# Editing a minibinder against a HicB-like antitoxin

The target was the HicB-like antitoxin of toxin-antitoxin system domain-containing protein from Pseudomonadota.

Target sequence: MRYAIVIERAGNNFSGYVPDLPGCVATGATVEETETELLSAIQFHLEGLREDGVAAPAAESIVEYVFVPAQPCAPGDAPQAARP

Starting minibinder: SNYMTVTFTVTYRNKNGKREKVVYEREMEKDEDLLEFAERIKEEIEEEMKDDDVLGIIVKAENGPMLLLGRSKR

The two are predicted to dock like this:
């Protein structure tokens, strides 16, 4: 069985979470460290569910990259000082 | 108040191999990031309990989300 994970850059660190296991989170100095700690959190959570007689959530999340065409900013201005 | 209570329920294995739990409470400023706070406190707990085999920590913020953190070392 496998769960999708998401790892995000957070300043000089990384953080990770598991879409199908809300609350399972981890941080680390590297992507690899974050994955290792996230696996530990998953295992801890699944063991707790097993002890409570609760079925593990299905690994149903799909993580995809989509192509987003370039979206230009409003001409000549990063700040939006005026409104209609 | 500008603070909220965060409860840390630590599951660990004692030297006899039995799984046990201990609870810590800490106060966090409401504008502080919960994950950063929780990781900092987790490090403190793991250092304090370095003679025990900490398996994981359930973090529950008052009126907030629950986080499940695994162990840091192997």
């Amino acid at each position: 069985m496998r769960y999708a994970i998401v790892i995000e850059r957070a300043g000089n660190n990384f953080s990770g979470y598991v879409p199908d296991l809300p609350g399972c989170v981890a941080t680390g100095a590297t992507v690899e460290e974050t994955e290792t700690e996230l696996l530990s959190a998953i295992q801890f959570h699944l063991e707790g569910l097993r002890e409570d007689g609760v079925a593990a959530p299905a690994a149903e999340s799909i993580v995809e990259y989509v192509f987003v065409p370039a979206q230009p900013c409003a001409p000549g201005d990063a700040p939006q000082a005026a409104r209609p | 108040s500008n603070y909220m209570t965060v409860t840390f329920t630590v599951t660990y294995r004692n030297k006899n191999g039995k799984r046990e739990k201990v609870v810590y409470e800490r106060e966090m400023e409401k504008d502080e990031d919960l994950l950063e706070f929780a990781e900092r406190i987790k490090e403190e707990i793991e250092e304090e309990m370095k003679d025990d085999d900490v398996l994981g920590i359930i973090v529950k913020a008052e009126n907030g989300p629950m986080l499940l953190l695994g162990r840091s070392k192997r």

All structures and binding outcomes described here were computed, and none was measured experimentally.

## Round 1: L55E+L68N

The predicted change in binding for L55E+L68N was a large decrease. Binder L68, in strand 4, had formed backbone hydrogen bonds with target G23 and V25 and rested against G23, C24 and H45, while binder L55 grazed target F44. The variant could not be placed reliably, leaving the cause unresolved, and was discarded.

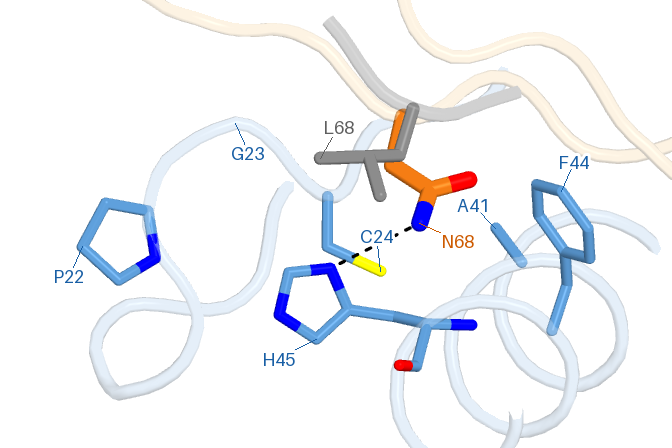
L68N is shown with the old side chain in gray, the new in orange, and target residues including G23, C24 and H45 in blue. The close-ups each come from a single predicted structure, whose polar contacts are dashed; the description keeps to bonds found in a majority of the models.

## Round 2: E39H+L69M

Set against the starting design, E39H+L69M was superior in predicted binding and was carried forward. In binder helix 1, H39 retained packing and hydrogen bonding with target T27, though not the bond to its backbone, and removed a negative charge near target E37. Binder M69 lay against target V25 as leucine had. Binder R19 also gained packing with target E51, and binder S72 a hydrogen bond to target E37. Reduced repulsion may have helped, but neither edit was tested alone.

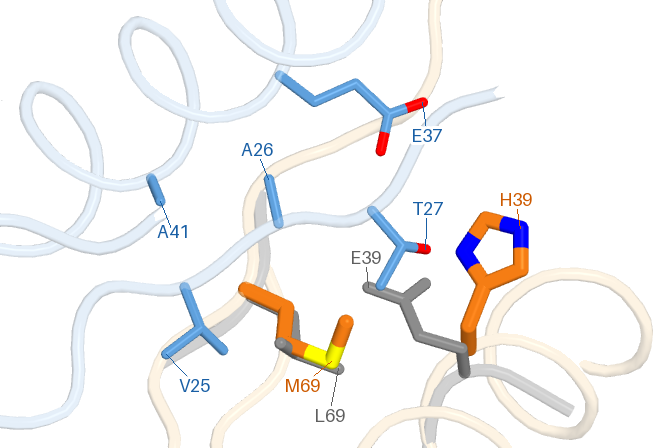
E39H+L69M is shown with target V25, T27 and E37.

## Round 3: I57F+I58Q

With I57F+I58Q, the modelled complex seemed more tightly bound, and both edits were kept. In binder strand 3, position 57 still only brushed target F44 and position 58 still packed against it. Binder L68 now reached F44 too, suggesting a closer fit around this aromatic ring, although neither edit could be credited separately.

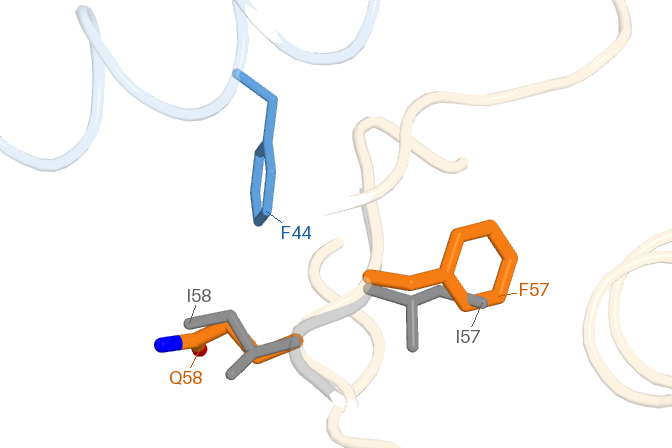
I57F+I58Q is shown with target F44.

## Round 4: R19V+R71K

R19V+R71K decreased predicted binding and was dropped. Binder R19, in strand 2, had lain against target E47 and E51, forming a salt bridge with the latter, whereas the short, neutral valine made no lasting contact. Binder K71 preserved the loop's backbone hydrogen bond to target S40, making position 19 the likelier cause.

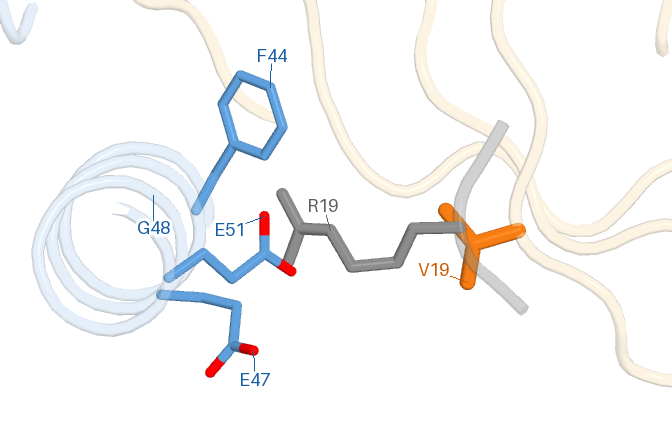
R19V is shown with target E47 and E51.

## Round 5: L68I+G70S

Compared with the best design so far, L68I+G70S was far inferior in predicted binding and was not retained. Binder I68 reproduced the leucine's contacts. Binder G70 had only skirted target E37, S40 and A41, but serine hydrogen-bonded to E37 and pressed against the other two. Meanwhile, binder H39 and Q58 lost their packing on the target, and binder K42 lost its salt bridge to target E37. The new contacts may have come at the cost of shifting the binder.

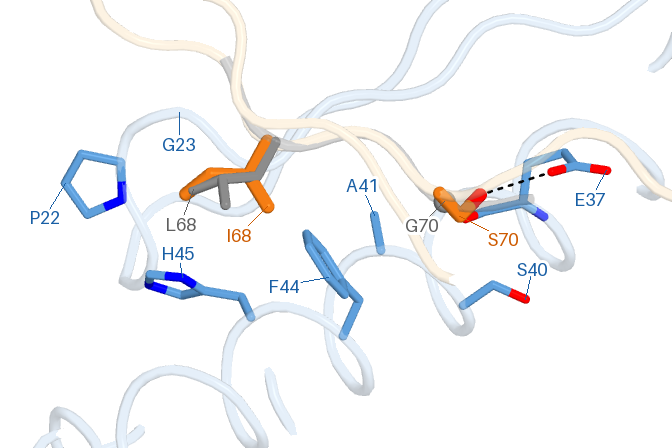
L68I+G70S is shown with target G23, E37, S40, A41 and H45.

## Round 6: H39F

H39F left the modelled complex more loosely bound, so histidine stayed. Phenylalanine spread across target V25, A26 and T27, but its ring could not hydrogen-bond to T27. Binder L35 also lost its packing with T27, and binder K42 its salt bridge, suggesting that the larger, nonpolar ring disturbed helix 1.

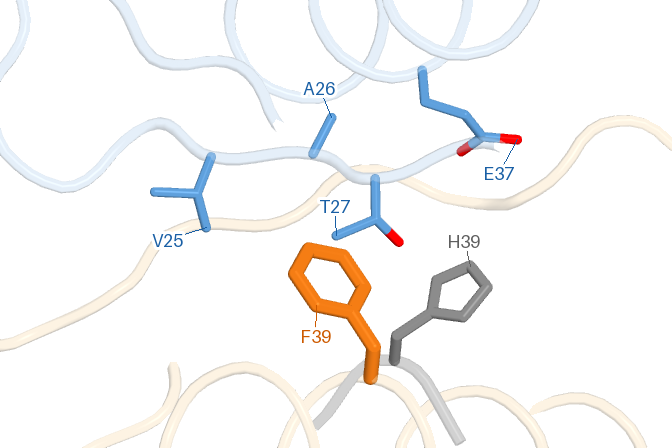
H39F is shown with target V25, A26 and T27.

## Round 7: R19F

The computed effect of R19F was a large decrease in binding, and the edit was rejected. Phenylalanine still lay against target E47 and E51 but could form no salt bridge. This single edit suggested that the acidic patch favored a positive charge, for which bulk was no substitute.

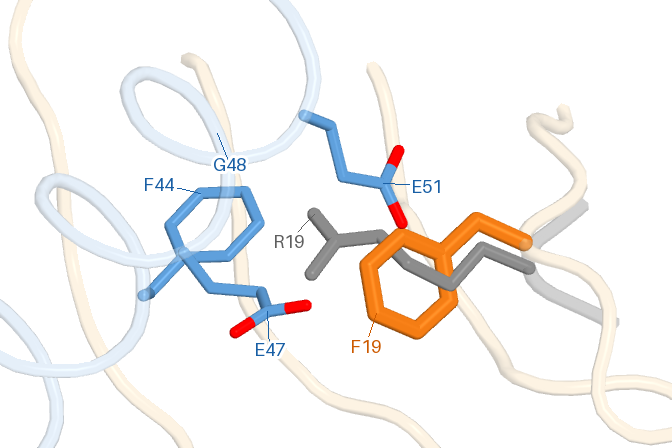
R19F is shown with target E47 and E51.

## Round 8: R19I+L35S

Against the best design so far, R19I+L35S was predicted to bind far less well and was set aside. Binder I19 had no steady hold on the target glutamates. Binder L35, in helix 1, had covered target V25 and T27, whereas serine scarcely reached T27. Lost charge pairing and lost hydrophobic packing could both have contributed.

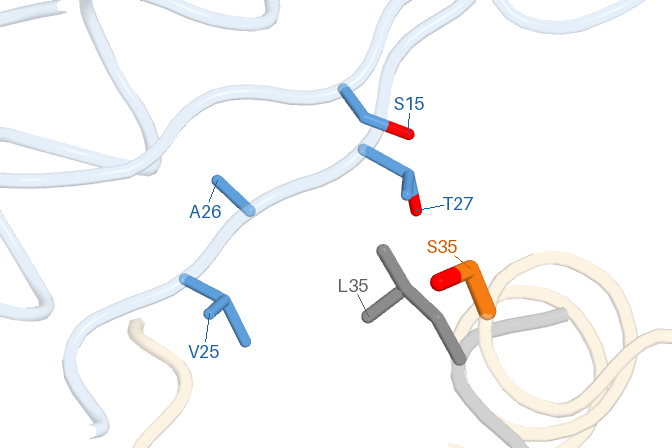
L35S is shown with target V25 and T27.

## Round 9: R19A+R71L

With R19A+R71L, the predicted complex seemed much more loosely bound, and neither edit was kept. Alanine gave up the contacts with target E47 and E51, while binder L71 maintained the backbone bond to target S40. The missing salt bridge was again a plausible cause, though removing a second positive charge may also have mattered.

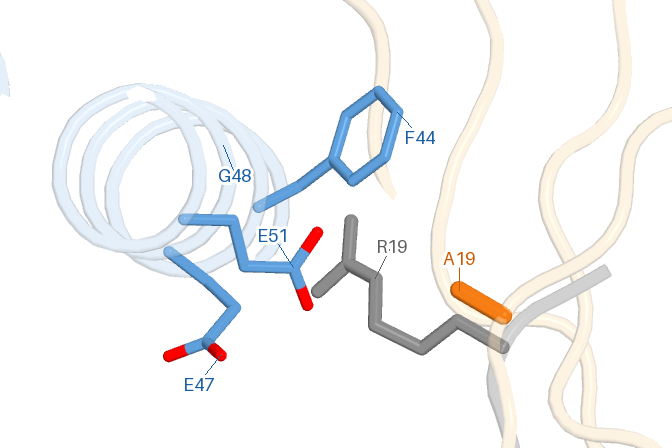
R19A is shown with target E47 and E51.

## Round 10: L68Q+R71S

L68Q+R71S produced essentially no change in predicted binding and was not adopted. Binder Q68 stopped packing against target G23 and F44 but still met C24 and H45. Both edited positions kept their backbone hydrogen bonds, which require no particular side chain. A new salt bridge from binder R74 to target E47 may have offset the lost packing.

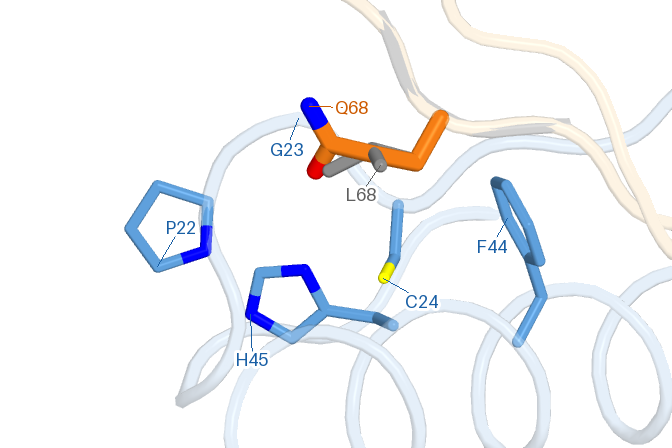
L68Q is shown with target G23, C24, F44 and H45.

## Round 11: K42R

Set beside the best design so far, K42R was far inferior in predicted binding, so lysine stayed. Arginine preserved the salt bridge to target E37, yet binder H39, Q58 and L67 lost their packing with target T27, F44 and V25, respectively. Accommodating the broader charged group may have displaced the binder.

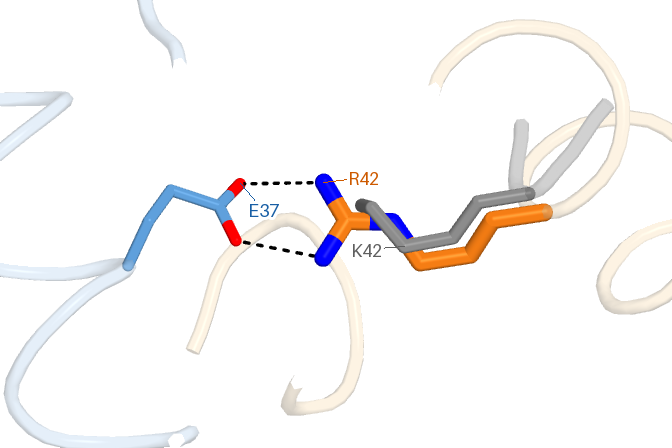
K42R is shown with target E37.

## Round 12: M69Q+S72Y

With M69Q+S72Y, the complex was predicted to be much more loosely bound, and the pair was discarded. Binder M69 had rested on target V25, and binder S72 had hydrogen-bonded to target E37. No dependable arrangement emerged for the variant, so its contacts could not show whether the polar glutamine or the bulky tyrosine was responsible.

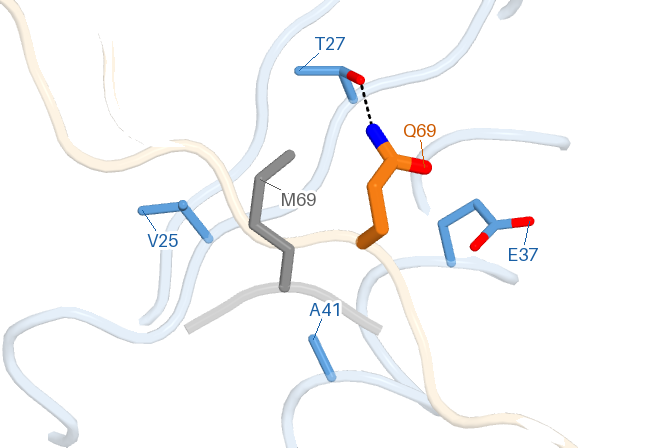
M69Q is shown with target V25, T27, E37 and A41.

## Round 13: L55I+R71D

Predicted binding decreased with L55I+R71D, which was not kept. Binder I55 packed against target F44, which leucine had only grazed, and binder D71 retained the backbone bond to target S40. However, binder L68 lost its packing with target G23. Reversing a charge near the target's glutamate-bearing helix may have been unfavorable, although the edits were not separated.

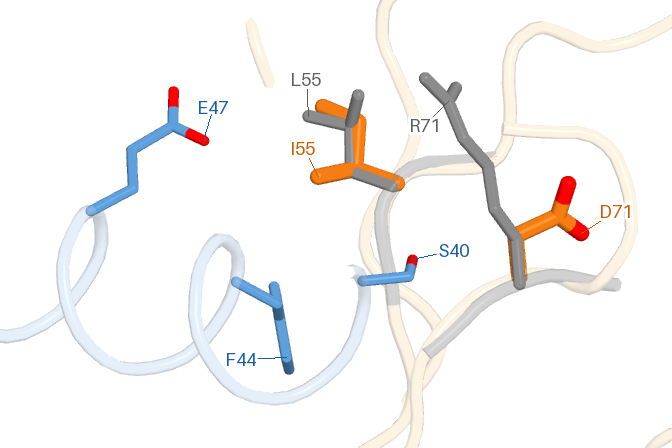
L55I+R71D is shown with target S40, F44 and E47.

## Round 14: L55M

L55M was indistinguishable in predicted binding from the best design so far, and leucine remained. Methionine likewise made only glancing contact with target S40 and F44, and just reached E47, consistent with a position at the rim of the interface.

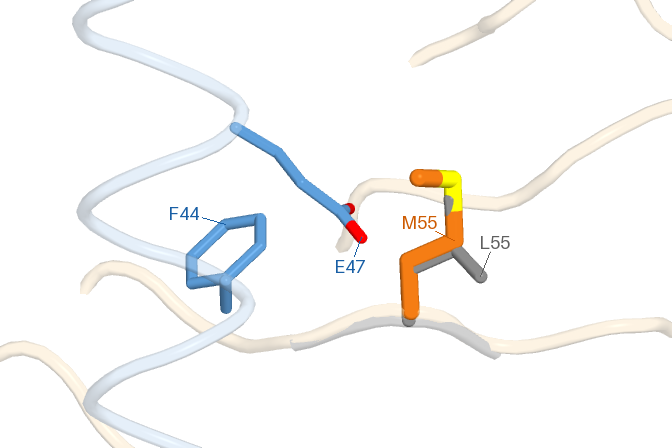
L55M is shown with target F44 and E47.

## Round 15: G56S+L68F

G56S+L68F gave a much looser predicted association and was rejected. Binder G56 had lightly touched target F44, and binder L68 had fitted among target G23, C24, F44 and H45. Both edits added bulk near F44, so crowding was possible, but no reliable bound structure was available to support this.

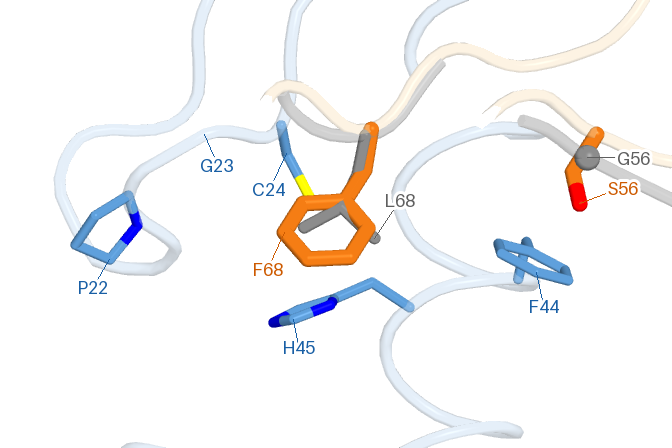
G56S+L68F is shown with target G23, C24, F44 and H45.

## Round 16: G56A+M69L

For G56A+M69L, the computed change in binding was a large decrease, and both edits were dropped. Binder G56 had brushed target F44 and binder M69 had covered target V25, but the variant could not be positioned with confidence. Since the starting design had accommodated L69, suspicion fell on position 56, where even a methyl group may have been too much.

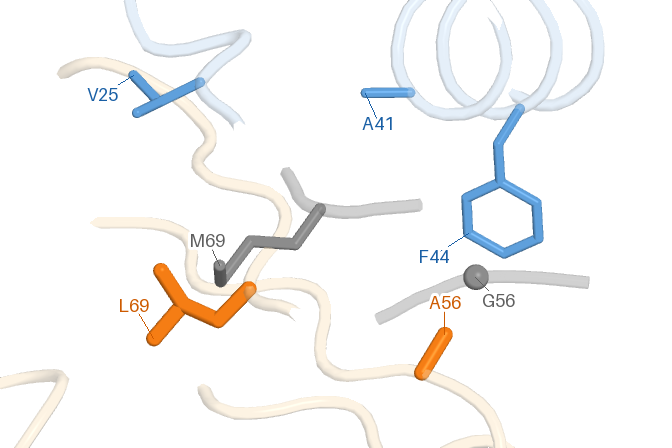
G56A+M69L is shown with target V25, A41 and F44.

## Round 17: L68I

Compared with the best design so far, L68I was superior in predicted binding and was carried forward. Isoleucine kept the backbone pairing with target G23 and V25 and the packing with G23, C24, F44 and H45, so the contacts did not explain the gain. Its β-branched side chain, which generally favors strands, may have steadied the pairing. This variant differed from that of round 5 only at binder position 70, implicating G70S in the earlier loss.

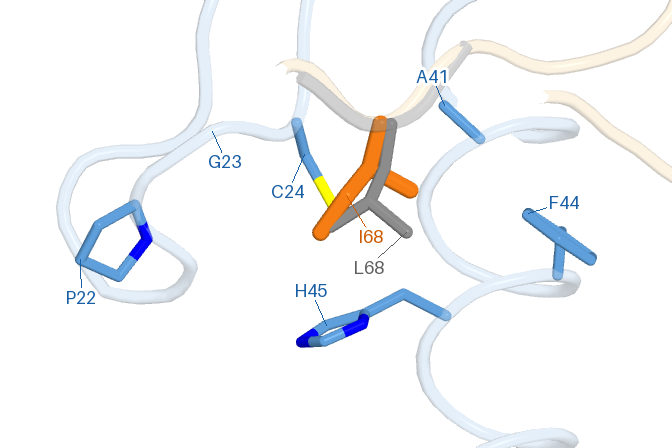
L68I is shown with target G23, C24, F44 and H45.

## Round 18: M66D

With M66D, the modelled complex seemed about as tightly bound, and the edit was not adopted. Methionine and aspartate both only skimmed target G23, suggesting that this strand 4 side chain contributed little to the interface.

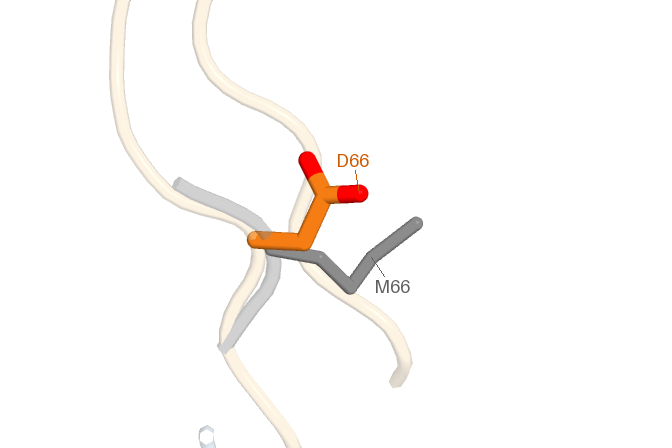
M66D is shown with no target residue near enough to be drawn.

## The final design and what the predictions favored

The best design overall carried E39H+I57F+I58Q+L68I+L69M. It had a confidently modelled interface and was predicted to bind far better than the starting design.

Final minibinder: SNYMTVTFTVTYRNKNGKREKVVYEREMEKDEDLLEFAHRIKEEIEEEMKDDDVLGFQVKAENGPMLIMGRSKR

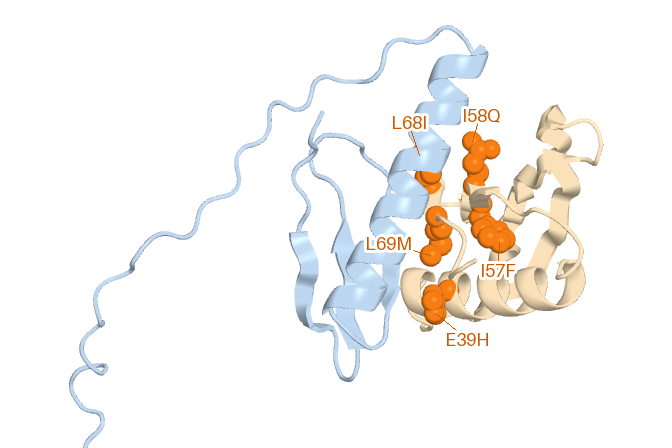
The final complex is shown with the target in pale blue, the binder in pale orange, and side chains that differ from the start as orange spheres.

The predictions favored a binder strand paired through position 68 with the backbone of target G23 and V25. Isoleucine did best there, with hydrophobic binder residues L35, L67 and M69 covering target V25. Binder T11, Q58 and I68 gathered around target F44, with Q58 having arrived together with F57. Binder position 71 held target S40 through a backbone hydrogen bond with every side chain tried.

The target's acidic residues favored arginine at binder position 19, facing E47 and E51, and lysine at binder position 42, facing E37. Histidine suited binder position 39, beside target T27, although the final model retained only its packing there. That model also placed binder E43 near target E37, a possible repulsion left untested.

The predictions argued against nonpolar replacements for binder R19, and against phenylalanine at 39, arginine at 42 and serine at 70. Less certainly, they disfavored any enlargement of binder G56. Added or conserved local contacts were not enough when packing and charge pairing elsewhere in the interface were lost.